Designing a minibinder against Spiroplasma adenylate kinase

The target was adenylate kinase from Spiroplasma: MKNIILLGAPGSGKGTQSEHLIQEYGFHHLSTGDIIRKNIHDNTEYGQLCKKYSEEGKLVPDDIMIAMVEDHLKNLQGSIIWDGFPRTINQAQKLDQLLAKLGRKINHTLYFEIDESKLIARITGRRICPKCGKTYHLTALPPKQEGLCDLDGSALIQRADDSVDKITVRLAAYHKDTAPLVDYYLHQQNLTVIDADMTGHAVWDQIVAVLK

The starting binder had 66 residues: QSYYYTLFDIADDLWERLEYLEEMYRRNRRSGGSSYYTAYLSERIREFRKDFIEWFRMAEKAEAKQ

The binder's first helix lay along the target's glycine-rich loop, around Pro10 to Gly15, and among target arginines 87, 126, 159 and 170. Its second helix reached target Arg37 and the stretch from Ile128 to Lys134. Every structure and binding outcome here was computed, not measured. Each mutant was made from the best design so far, called the template.

Leucine in place of Tyr5, alanine in place of Asp12 and Leu14, and asparagine in place of Asp13 made predicted binding far worse. Asp12 had formed salt bridges with target Arg126, Arg159 and Arg170, which alanine cannot do. Leu5 lost the tyrosine's contacts with target Val60, Met65, Arg87 and Gln91, and Ala14 let go of target Arg37. The missing salt bridges were a likely cause, though not isolated.

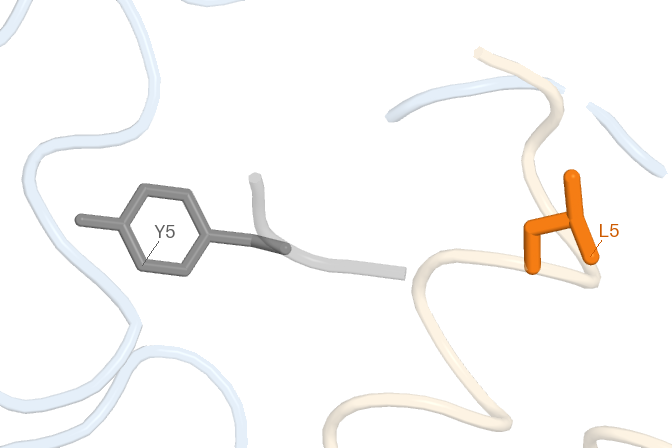
Leucine in place of Tyr5, with the old binder overlaid on the new pose, the old side chain gray and the new orange; target residues, blue in other close-ups, are too distant to appear. Here and below, any dashes link polar atoms that lie close in one sampled model; the text follows the consensus of the predictions, so the two can differ.

For valine in place of Arg44 and tyrosine in place of Trp55, binding was expected to hold about level. Position 44 gave up a salt bridge to target Glu19, and Tyr55 still rested against target Arg37 but no longer against Ile36 or Ile40. Neither original side chain seemed essential, but the template was kept.

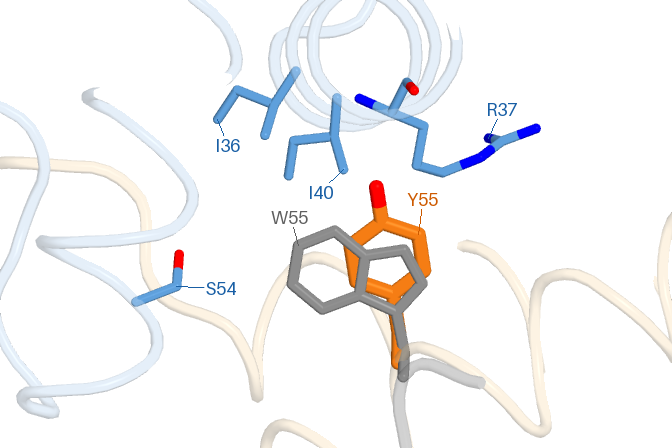
Tyrosine in place of Trp55, with target Ile36, Arg37 and Ile40.

With arginine in place of Tyr20 and lysine in place of Leu21, predicted binding was down. Tyr20 had lain against target Thr16 and Glu19, whereas the arginine met Gly15. Lys21 gained a salt bridge to target Glu19, apparently too little to repay the loss of the ring.

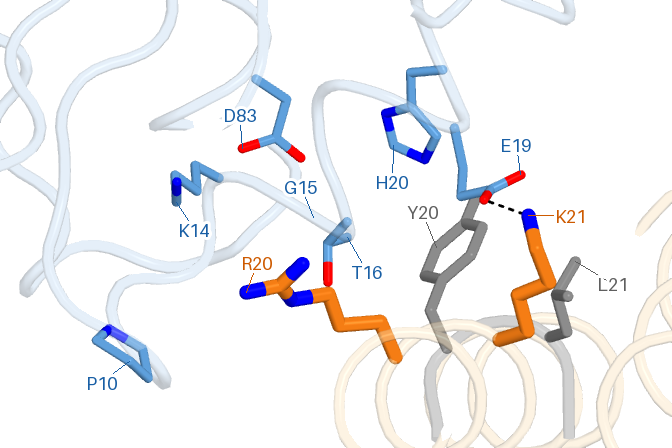
Arginine in place of Tyr20 and lysine in place of Leu21, with target Gly15, Thr16 and Glu19.

Relative to the template, threonine in place of Tyr3 and leucine in place of Asp12 made the modelled interaction much weaker. Leu12 touched target Pro10 and Arg126 but offered the arginine cluster no countercharge, which was probably costly. Thr3 only grazed target Leu59, where the tyrosine had packed.

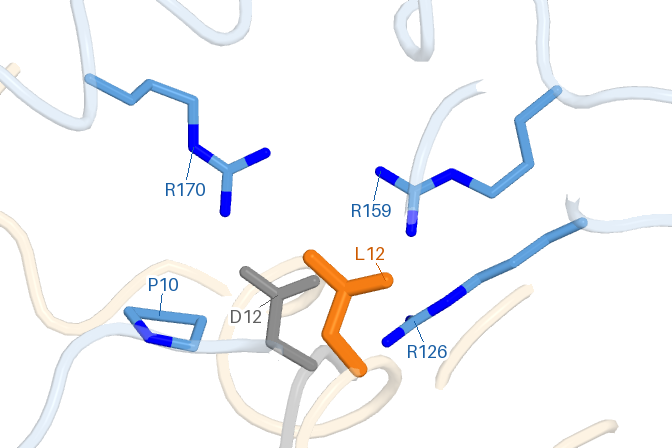
Leucine in place of Asp12, with target Pro10, Arg126, Arg159 and Arg170.

Isoleucine in place of both the binder's Glu19 and Leu41 made computed binding far worse. Position 19 loosened its contact with target Thr135, and nearby binder Glu22 lost its hydrogen bond to that residue's backbone. Position 41 hardly reached the target either way. Beta-branched residues can strain a helix, but the contacts alone did not explain so large a drop.

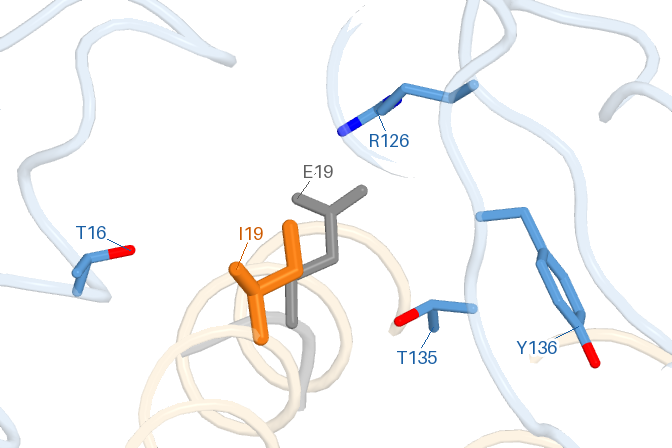
Isoleucine in place of binder Glu19, with target Thr16 and Thr135.

For tyrosine in place of Trp15, methionine in place of Phe52, alanine in place of Ile53 and phenylalanine in place of Trp55, binding was expected to stay about the same. Tyr15 traded packing against target Arg127 and Arg159 for contact with Thr135 and a hydrogen bond to the Tyr136 backbone. Ala53 largely withdrew from the target's Pro130 loop. Gains and losses may have cancelled, and the template stayed.

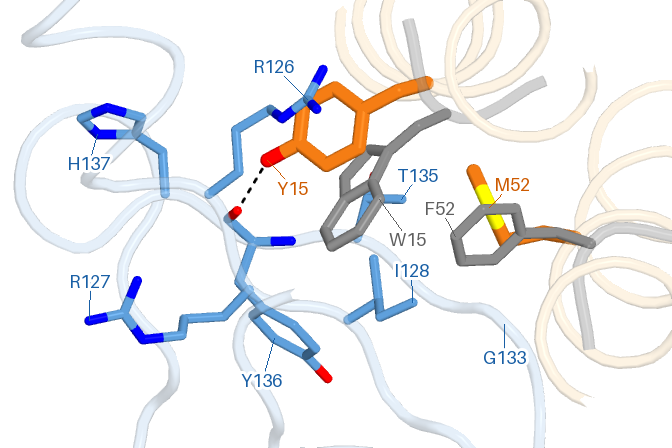
Tyrosine in place of Trp15 and methionine in place of Phe52, with target Ile128, Gly133, Thr135 and Tyr136.

With arginine in place of Glu16 and glutamine in place of Glu63, predicted binding was sharply down. Glu16 had hydrogen-bonded to the backbone of target Lys14 and Gly15, in the kind of loop that normally cradles phosphate. Arginine lost those bonds and brought a positive charge beside target Lys14. Position 63 was peripheral and seemed the lesser suspect.

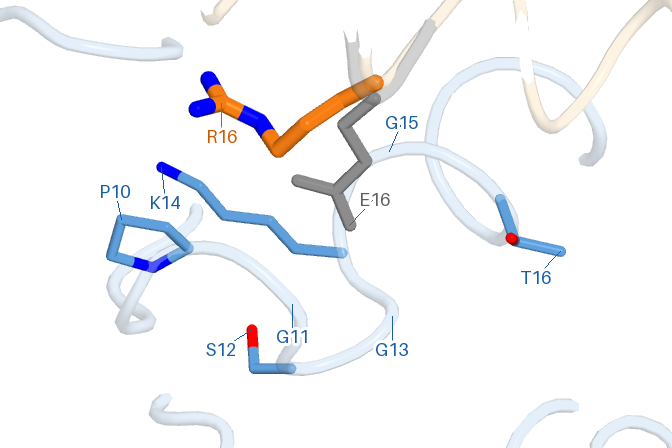
Arginine in place of Glu16, with target residues Pro10 to Thr16.

Against the template, leucine in place of Tyr3, valine in place of Leu14 and Arg49, and glutamate in place of Arg44 made the predicted interaction far weaker. The mutant could not be placed reliably, so its contacts were unreadable. Glu44 might have repelled target Glu19, the arginine's former partner, but that was conjecture.

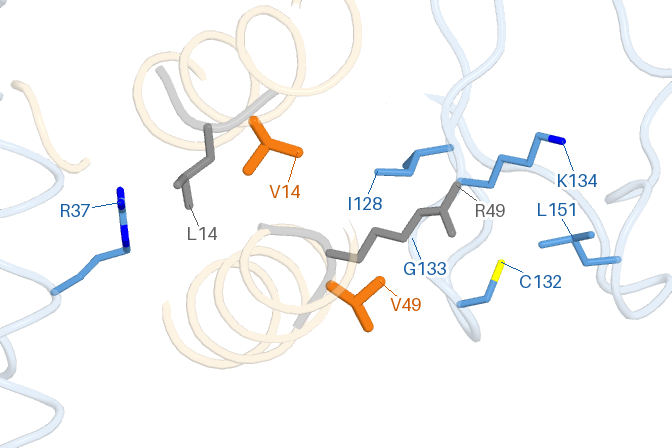
Valine in place of Arg49 and Leu14, overlaid on the earlier pose, with target Arg37, Cys132, Gly133 and Lys134.

Glutamate in place of Asp13, leucine in place of Glu22, alanine in place of Ile53 and glutamine in place of Phe56 made modelled binding much worse. Glu13 reached a salt bridge with target Lys14 but remained near the like charge of Asp83. Leu22 lost the hydrogen bonds to target Thr135, and the packing of positions 53 and 56 disappeared. The whole binder shifted, making blame hard to assign.

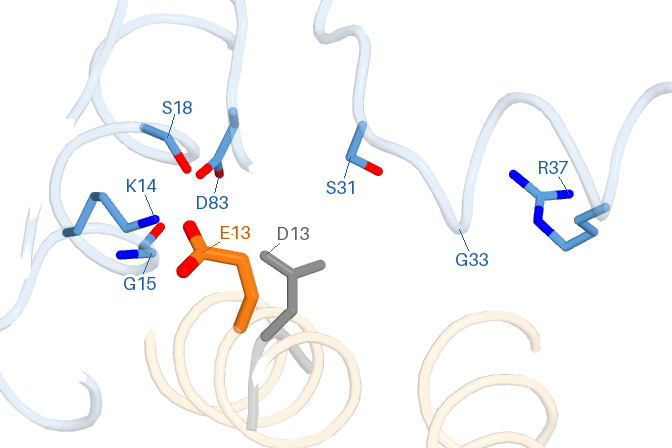
Glutamate in place of Asp13, with target Lys14, Ser31 and Asp83.

For isoleucine in place of Thr6 and glutamine in place of Phe8, binding was expected to rise. Phe8 had held a nonpolar ring against target Arg159 and Asp161; glutamine hydrogen-bonded to both and to Arg170, plausibly a better match for this charged patch. Ile6 made no lasting contact, so Gln8 was the likelier contributor. This mutant became the template.

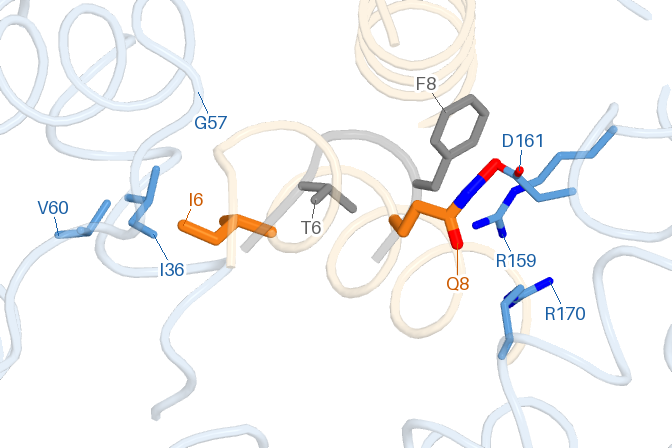
Glutamine in place of Phe8 and isoleucine in place of Thr6, with target Gly57, Arg159, Asp161 and Arg170.

With tyrosine in place of Trp15 and arginine in place of Met24, predicted binding was down. Tyr15 again bonded to the backbone of target Tyr136 while losing Arg127 and Arg159, and Arg24 merely brushed the target near His20. Binder Glu19 and Glu22 also lost packing against target Thr135. The contacts did not single out either change.

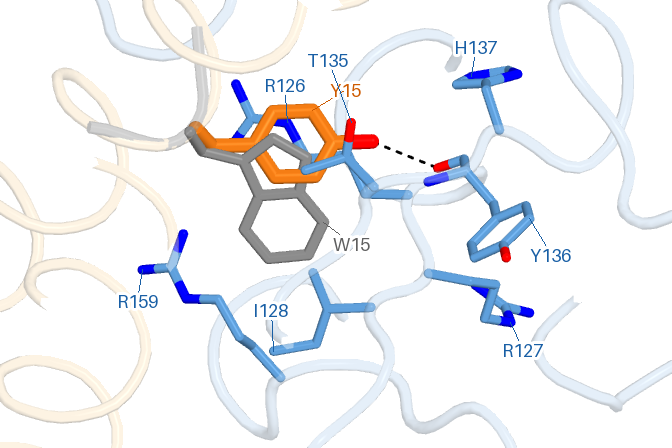
Tyrosine in place of Trp15, with target Arg126, Arg127, Tyr136 and Arg159.

Relative to the template, valine in place of Ile10, methionine in place of Leu14, tyrosine in place of Trp15 and arginine in place of Glu63 made the computed interaction stronger. Glu63 had paired with target Lys166 but sat close to Asp161; arginine removed that like-charge encounter and lay against target Ala160. Val10 kept contact with target Gly33, Met14 had no steady partner, and binder Gln1 gained a backbone hydrogen bond to target Val60. Tyr15 made the same contacts as in the level and weaker mutants, so it could not be credited alone. All four changes entered the template.

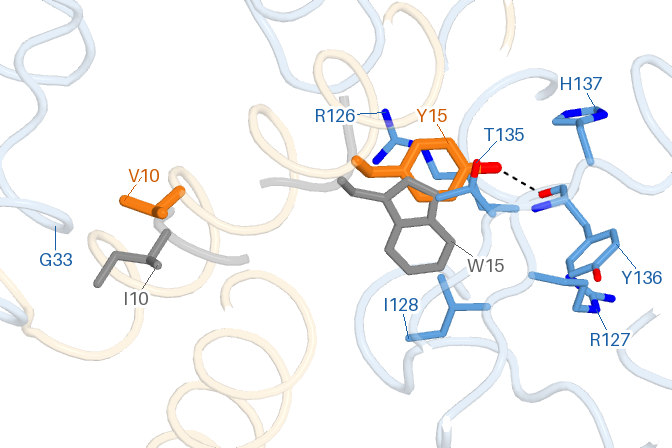
Tyrosine in place of Trp15 and valine in place of Ile10, with target Gly33, Ile128 and Tyr136.

Alanine in place of Glu16 and tyrosine in place of Phe52 made predicted binding worse. In this template Glu16 bonded to the target backbone from Gly13 to Gly15 and paired with Arg126; alanine kept only a contact with Gly15. Tyr52 met target Ile128 just as phenylalanine had, which pointed to the missing carboxylate.

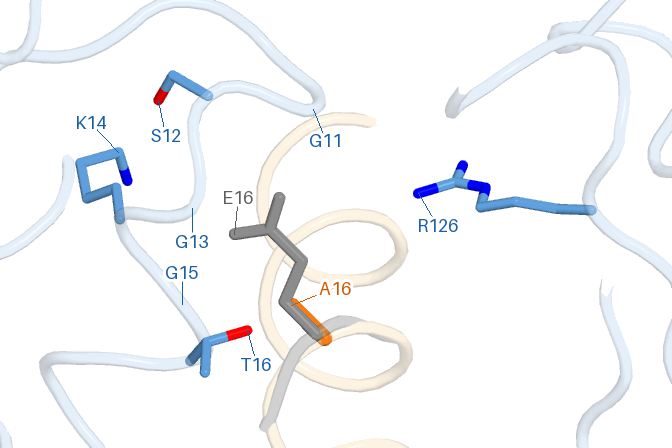
Alanine in place of Glu16, with target Gly13, Lys14, Gly15 and Arg126.

For glutamine in place of Ile6 and leucine in place of Glu16, binding was expected to fall steeply. Leucine fitted against target Gly11 and Gly13 but supplied neither the hydrogen bonds nor the charge. Ile6 had by now settled against target Ile36 and Met65, and glutamine left that nonpolar patch for Arg87, possibly adding to the loss.

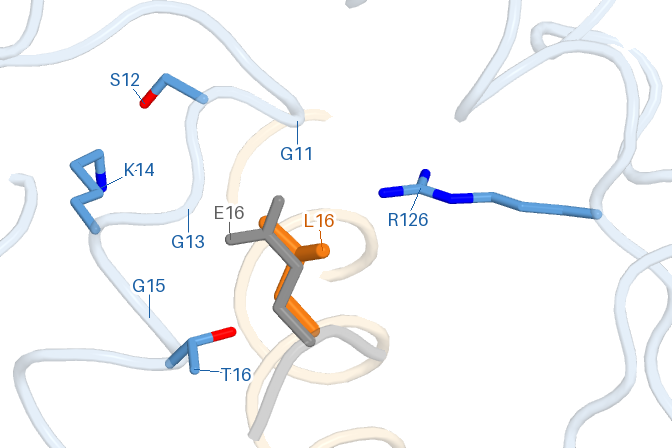
Leucine in place of Glu16, with target Gly11, Gly13 and Arg126.

With glutamate in place of Asp12 and asparagine in place of Glu22, predicted binding was down heavily. Glu12 kept the salt bridge to target Arg126 but lost those to Arg159 and Arg170, suggesting that length mattered as well as charge. The shorter Asn22 scarcely reached target Thr135, so either change could have been responsible.

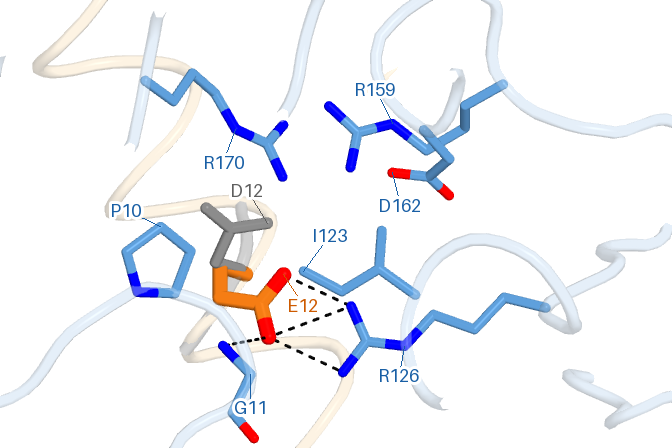
Glutamate in place of Asp12, with target Arg126, Arg159 and Arg170.

Compared with the template, serine in place of Val10 and threonine in place of Trp55 made the modelled interaction stronger. Thr55 hydrogen-bonded to target Arg37, where tryptophan had simply packed, while Ser10 only skimmed the target around Gly33. Binder Glu54 also came against target Arg37, and binder Arg63 formed a salt bridge with target Asp161. Smaller polar residues may have let the helices settle more favorably. Both changes were kept.

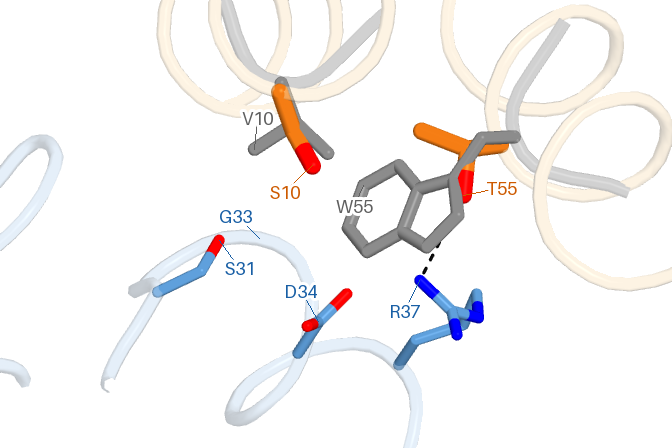
Threonine in place of Trp55 and serine in place of Val10, with target Ser31, Gly33, Asp34 and Arg37.

That mutant was the best overall, with a confidently modelled interface and far better predicted binding than the start. It carried the new residues Ile6, Gln8, Ser10, Met14, Tyr15, Thr55 and Arg63.

Its sequence was: QSYYYILQDSADDMYERLEYLEEMYRRNRRSGGSSYYTAYLSERIREFRKDFIETFRMAEKARAKQ

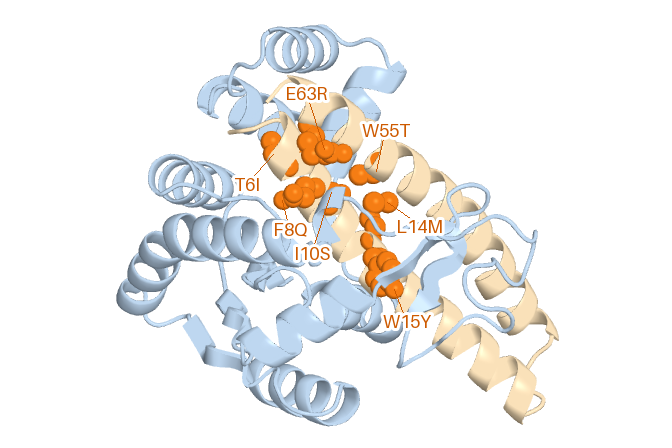
The final complex, with the target pale blue, the binder pale orange and side chains that differ from the start as orange spheres.

No change was tested alone, so the lessons were inferences. Above all, the predictions favored an aspartate at binder position 12, among target Arg126, Arg159 and Arg170, and a glutamate at 16, against the glycine-rich loop. Around these they favored a hydrogen-bonding glutamine at 8, a glutamate at 22 to reach target Thr135, a tyrosine at 20, and packing residues at 3 and 6 near target Ile36. On the second helix, a small polar residue at 55 facing target Arg37 and an arginine at 63 near target Asp161 accompanied predicted gains, while binder position 15 accommodated tryptophan or tyrosine. The predictions argued against nonpolar residues at 12 or 16, a positive charge at 16, giving up the hydrogen bonding at 22, and even lengthening Asp12 to glutamate.